Side-chain replacements in a minibinder against RNA 2',3'-cyclic phosphodiesterase

Our target is an RNA 2',3'-cyclic phosphodiesterase from Chloroflexota, or possibly one domain of it. The site spans strands and loops, and the binder has 64 residues, with two helices joined by a loop.

Target sequence: MRAFVAIELPLSVQTALAGVGAQLRAALPNQRVRWVAPSHIHLTIKFLGEISSMQADDLAGDLLPVAVQLLPIRLALGAAGCFSQRGMPGALWVGLSGEKTPLNGLQRAVEAAALARGHQPETRAFRPHLTLGRFGAGLPAAAAGQVAAALQKVEVPLNGHWIASDFSLMRSELLATGAKYTRLHKFAFGGH

Starting binder: MSEAEKKIIELLIQLMDNIDEFYDEHIGDSPYGSPATKEDIEQFRKAAIEILNQIKENLDKLLQ

A model of the two together, with the target as the first chain:
Amino acid sequence: MRAFVAIELPLSVQTALAGVGAQLRAALPNQRVRWVAPSHIHLTIKFLGEISSMQADDLAGDLLPVAVQLLPIRLALGAAGCFSQRGMPGALWVGLSGEKTPLNGLQRAVEAAALARGHQPETRAFRPHLTLGRFGAGLPAAAAGQVAAALQKVEVPLNGHWIASDFSLMRSELLATGAKYTRLHKFAFGGH
Amino acid sequence: MSEAEKKIIELLIQLMDNIDEFYDEHIGDSPYGSPATKEDIEQFRKAAIEILNQIKENLDKLLQ
């Protein structure tokens, strides 16, 4: 199964991100974007790729004691941005602000637990972000300028903040209806 | 536009979205991707056939 470790978002933050997505969609009427449903937007901590059910259960067993040693994390929405792929727009996202040091600590702890179980190490710097959508193939040459202009105008709500009290091991499936996410395990932080 | 025509357009868009998702995850130069397994290919194949069958059903309605 394809799996990843993520912080899921509360409904209020999903609603705020839906508003950001709506602004970007209105500003990009001629661009093919695969918009992520607001209920599917999440903060990825680690992508695991293809794993077995046994690997998922084993990793979950190790992540539980990791979670109880960590405190809830105060997070907030940051600025909107775009990742480029070969000089063209690849993904639209909203960044994170708030308690970044604890968030980086979570990422390192999850990475270490996954590495101890033989999962592929992440070699890229942790860049926490909330993906809103991905561009399709065949973008026109003007797309990069249009995306930059849209990002200059978009407003991210100041009330986009929350306390992350847990993280989850998630399964990803690609169905006829699009991506489906299933929570395999949920890990509550300590200090309730 | 008829309901069948609207549905066909929605299904074509969904098929393109599934193709792009598979490409980004398994074929493209994305650093976040990995080679497709047999399970990944079979899941994609099953979803694509289901979408194509629904497109066919709606096309058949337009020909009646």

The target's site includes Arg2, Arg32, Arg34, Arg86, Arg124 and Arg134, the acidic Glu50, and an uncharged stretch from Leu174 to Gly178. All structures and outcomes here come from computation, not experiment. Each mutant is compared with the best design so far, called the parent sequence.

Problem: How is the E25Q mutant predicted to fare against the target, compared with the starting binder?

Solution: It fares better and becomes the parent sequence. Glu25, in the binder's first helix, forms a salt bridge with target Arg2. Glutamine gives up the charge but still rests against that arginine, while binder Asp20 gains a hydrogen bond to the backbone of target Ala137. The salt bridge appears dispensable.

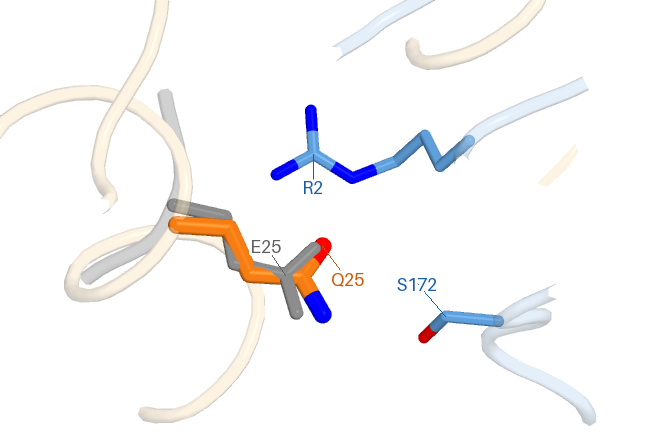
E25Q beside target Arg2 and Ser172, with the old side chain gray, the new one orange and target residues blue. Dashes in these pictures mark polar contacts in a single prediction; some don't hold up in repeat predictions, and the text doesn't count them.

Problem: Does D17Y raise, lower or preserve predicted binding?

Solution: It lowers predicted binding sharply. Binder Asp17 pairs with target Arg32 and lies against target Arg34, whereas the mutant cannot be placed reliably on the target. A bulky, neutral ring probably suits this basic patch poorly.

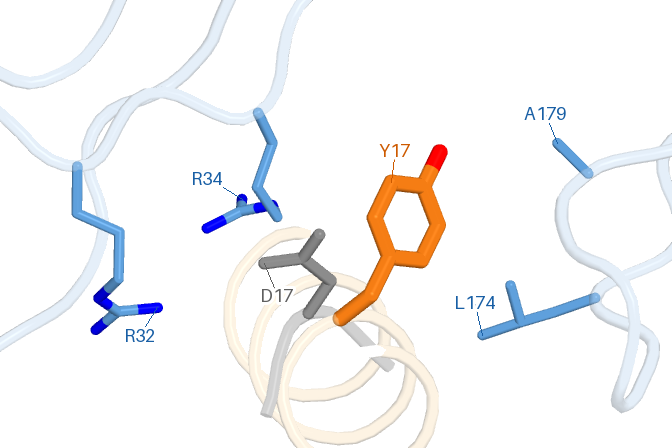
D17Y near target Arg32, Arg34 and Leu174.

Problem: Suppose we introduce Q25D. What happens to modelled binding?

Solution: Modelled binding decreases. Aspartate restores a salt bridge to target Arg2, and binder Tyr32 meets target His129, but the hydrogen bonds from binder Ser34 to target Arg2 and from binder Asp20 to target Ala137 disappear. Both acids trail glutamine, suggesting that a neutral side chain fits better here.

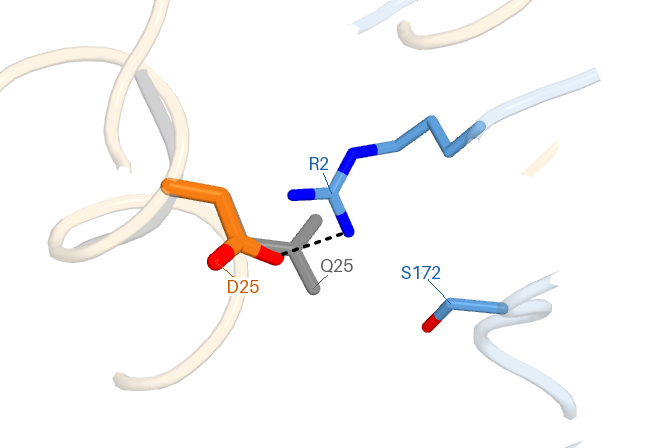
Q25D beside target Arg2 and Ser172.

Problem: How does a mutant combining F22H, D29I and F44W compare with the parent sequence?

Solution: It is predicted to fare far worse, with no dependable bound arrangement. In the parent, binder Phe22 leans on target Leu174, which binder Phe44 only grazes, and binder Asp29 touches target Gln85 and pairs with Arg86. Nonpolar packing and charge change together, so we cannot single out a replacement.

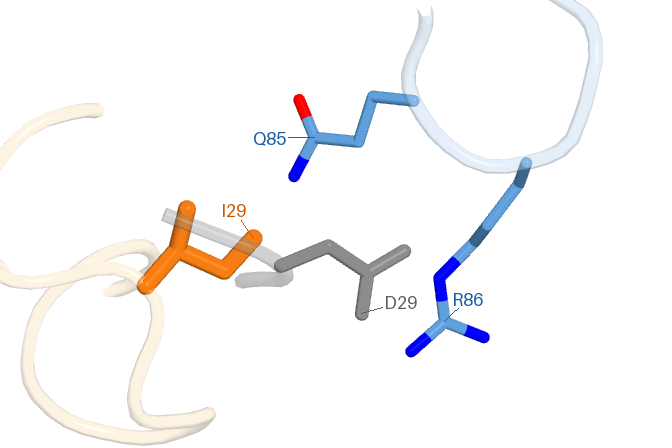
D29I, laid onto the parent's pose, near target Gln85 and Arg86.

Problem: Do M16R and G33R together raise, lower or preserve binding?

Solution: They raise predicted binding, and both are carried forward. Binder Met16 hardly reaches target Arg32, and its replacement puts a like charge nearby. Binder Arg33 brushes target Phe47, where glycine had no lasting contact. The backbone of binder Tyr32 gains a hydrogen bond to target Arg2, but losses include binder Asp17's salt bridge and binder Asp20's hydrogen bond. These contacts do not readily explain the gain.

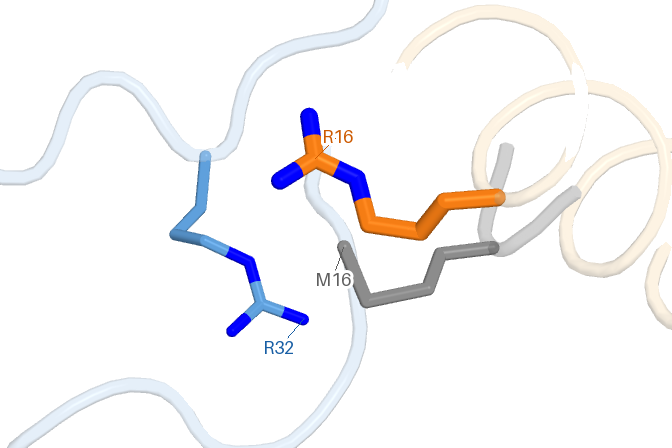
M16R beside target Arg32.

Problem: What happens to binding if we introduce D24M?

Solution: Predicted binding falls steeply. Asp24, in the binder's first helix, forms a salt bridge with target Arg34, while methionine merely skims that residue and target Gln85. This charge pair seems to matter.

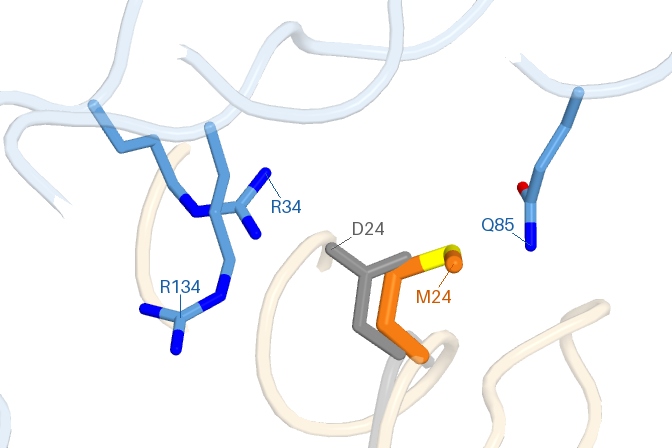
D24M near target Arg34, Gln85 and Arg134.

Problem: How does the mutant with N18L, D29K and N58Q fare?

Solution: It fares far worse in the prediction. Binder Leu18 still meets target Leu174 but cannot make asparagine's hydrogen bond to the backbone of target Leu175. Binder Lys29 trades a salt bridge with target Arg86 for a like charge, and binder position 58 has no stable contact either way. Either of the first two changes could be costly, despite new hydrogen bonds from binder Gln14 and Gln43.

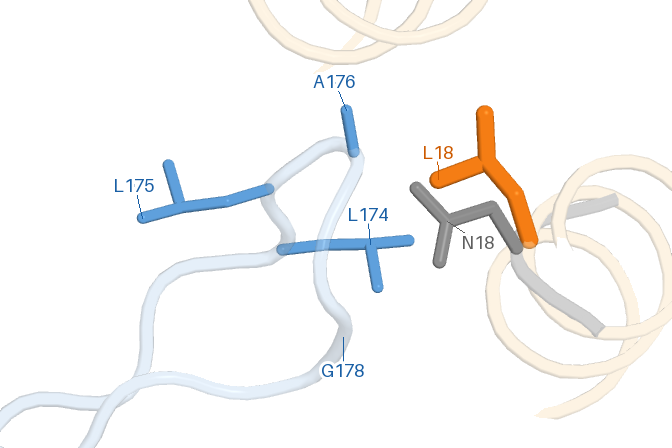
N18L near target Leu174, Leu175 and Ala176.

Problem: Is binding raised, lowered or preserved by Q14N, P31E and A47Y?

Solution: Computed binding is greatly lowered, and no trustworthy complex emerges. In the parent, binder Gln14 touches target Thr177, binder Pro31 contacts target Arg124, and Ala47, in the binder's second helix, nestles against target Leu175 and Ala176. Tyrosine may crowd that spot, though this mutant does not isolate it.

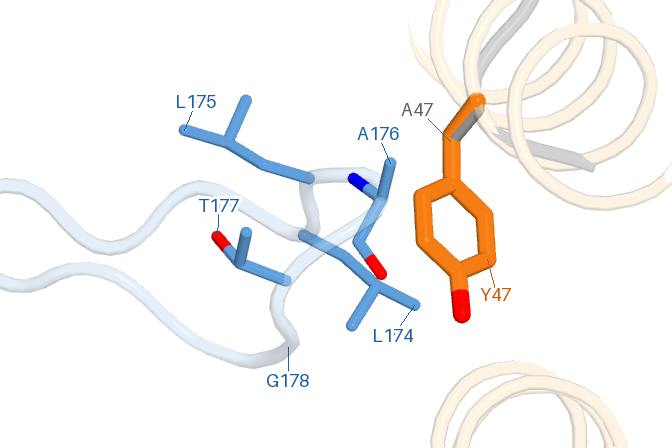
A47Y, laid onto the parent's pose, beside target Leu174 through Gly178.

Problem: Say we make D17E and F22P. What becomes of binding?

Solution: It is expected to drop severely, and the binder's placement is uncertain. The parent's Asp17 and Phe22 lie against target Arg34 and Leu174, respectively. Proline removes the aromatic ring and may distort the first helix, but the longer acid could contribute too.

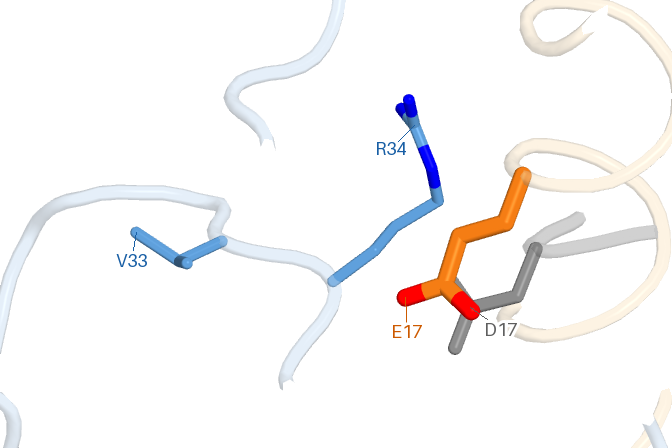
D17E beside target Val33 and Arg34.

Problem: How does D29G fare relative to the parent sequence?

Solution: It is predicted to fare about equally, and the parent stays. Glycine in the binder's loop loses the salt bridge to target Arg86 and scarcely reaches target Gln85. That bridge may contribute little, or a more flexible loop may offset its loss.

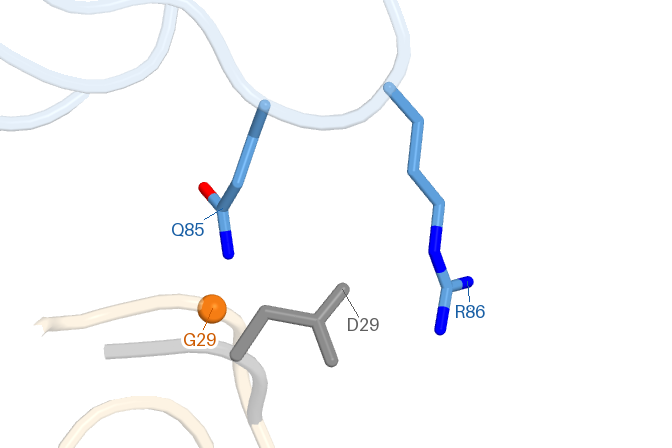
D29G near target Gln85 and Arg86.

Problem: Does pairing N18D with D29L raise, lower or preserve binding?

Solution: It lowers modelled binding greatly, leaving no convincing docked structure. The replacements remove the binder amide that bonds to target Leu175 and the acid that pairs with target Arg86. Since glycine is tolerated at position 29, suspicion falls on N18D, although leucine need not behave like glycine.

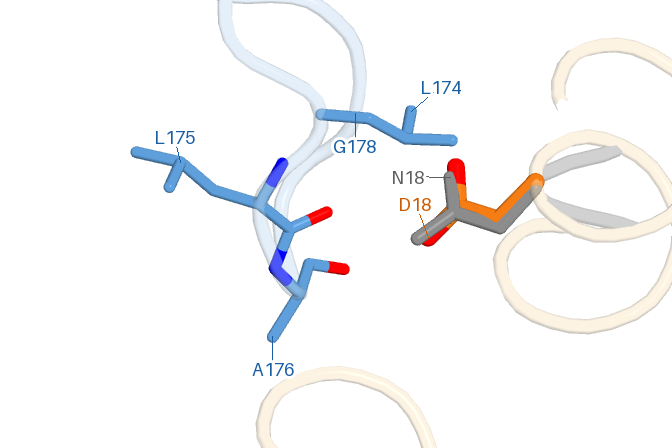
N18D, laid onto the parent's pose, near target Leu174, Leu175 and Ala176.

Problem: If we introduce Q14Y and D20Y, what happens to binding?

Solution: Predicted binding decreases sharply, and the complex cannot be modelled with confidence. The parent's Gln14 and Asp20 sit against target Thr177 and Arg34, respectively. The rings may be too large, or the lost charge may matter, and we cannot separate the two replacements.

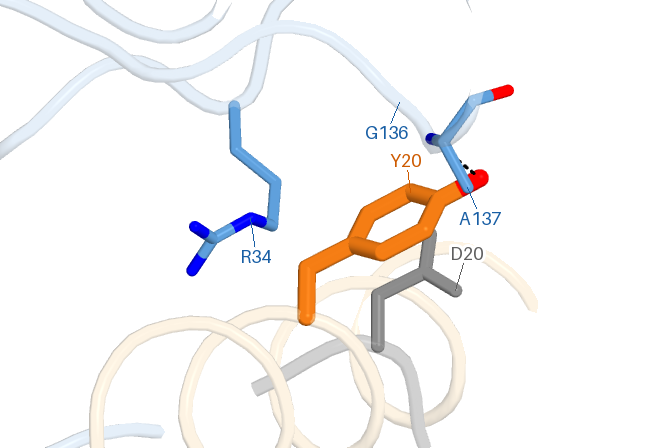
D20Y near target Arg34, Gly136 and Ala137.

Problem: How does the mutant carrying P31E, T37S and D40S fare?

Solution: It is predicted to fare better and becomes the parent sequence. Binder Glu31 keeps proline's backbone hydrogen bond to target Arg124 and adds a salt bridge to target Arg134. Binder Ser37 touches target Glu50, as threonine did, and now hydrogen-bonds to it, while D40S removes a like charge beside it. Binder Tyr32 also engages target Arg134, and binder His26 meets target Arg2. Better charge matching is a plausible reason, with credit going to the set.

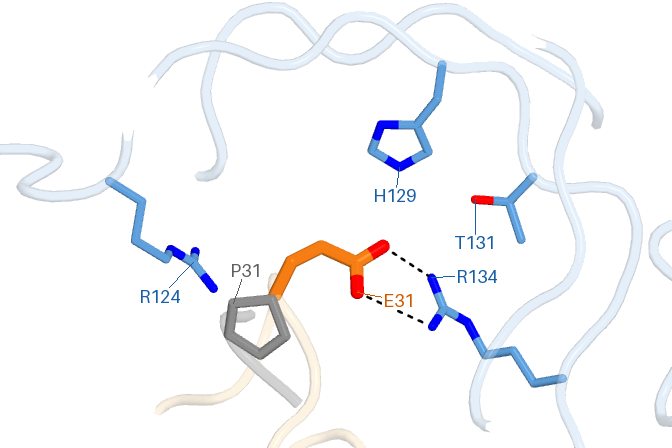
P31E near target Arg124, His129, Thr131 and Arg134.

Problem: Does A47G raise, lower or preserve binding?

Solution: It lowers computed binding. Binder Ala47 fits against target Leu175 and Ala176, while glycine only grazes Ala176, and binder Gln14 and Asn18 exchange some packing for hydrogen bonds. The methyl group probably fills a small space and may also steady the helix.

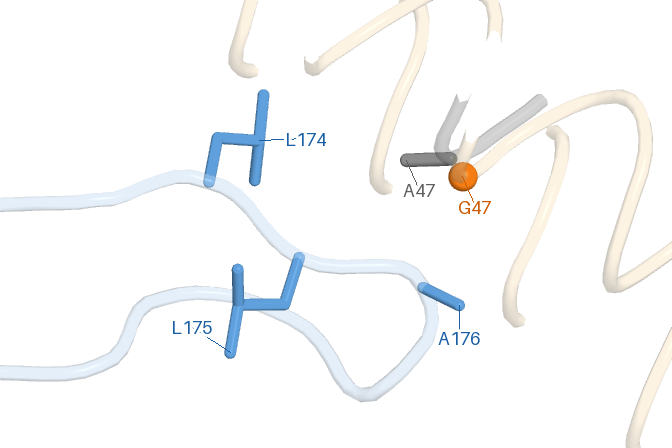
A47G beside target Leu174, Leu175 and Ala176.

Problem: Now we introduce N18D alone. What happens to binding?

Solution: Predicted binding falls a long way. Binder Asn18 lies against target Leu174 and hydrogen-bonds to the backbone of Leu175, whereas aspartate makes only glancing contact along that stretch. The two are similar in size, so the lost hydrogen-bond donor or the added charge is the likely cause.

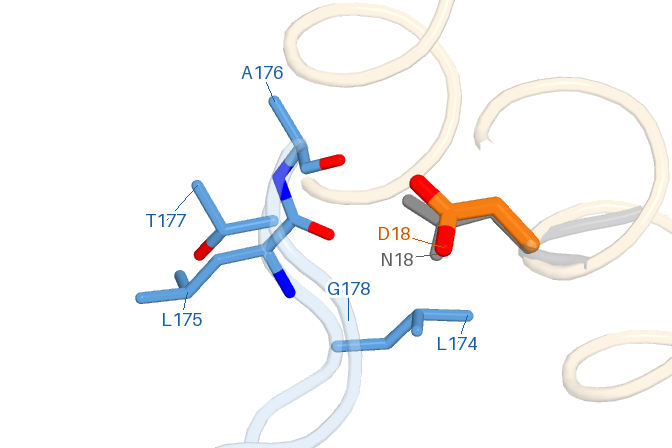
N18D beside target Leu174 through Gly178.

Problem: How does D20E fare compared with the parent sequence?

Solution: It fares about equally in the prediction and is not kept. Glutamate retains aspartate's contact with target Arg34, reaches target Gly136 and hydrogen-bonds to the backbone of target Ala137. Ordering a longer side chain may offset the extra contacts.

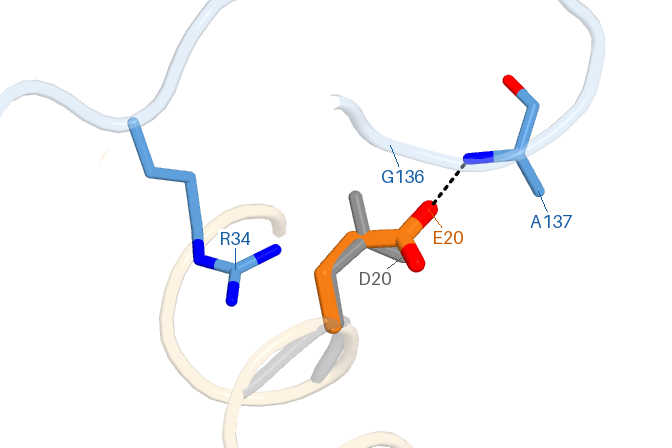
D20E near target Arg34, Gly136 and Ala137.

The best design overall carries M16R, E25Q, P31E, G33R, T37S and D40S. It ranks far above the start, and its interface is predicted with confidence.

Final binder: MSEAEKKIIELLIQLRDNIDEFYDQHIGDSEYRSPASKESIEQFRKAAIEILNQIKENLDKLLQ

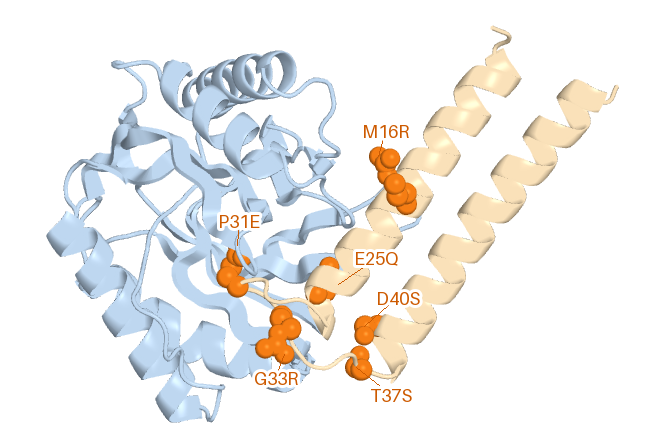
The final complex, with the target pale blue, the binder pale orange and side chains that differ from the start as orange spheres.

What, then, does this target want? On the binder's first helix, the predictions favor an acid at position 24 for target Arg34, asparagine at 18 for the backbone of target Leu175, aspartate over tyrosine at 17, and glutamine over either acid at 25. On the second helix, they favor alanine at 47 against target Leu175 and Ala176.

With less certainty, because the replacements came in groups, they favor phenylalanine at 22 against target Leu174, glutamate at 31 toward target Arg134, serines at 37 and 40 near target Glu50, and arginines at 16 and 33. Binder position 29 tolerates glycine, and position 20 takes either acid. The predictions argue against bulky rings at close contacts, proline within the first helix, and adding acids simply because the site is rich in arginine.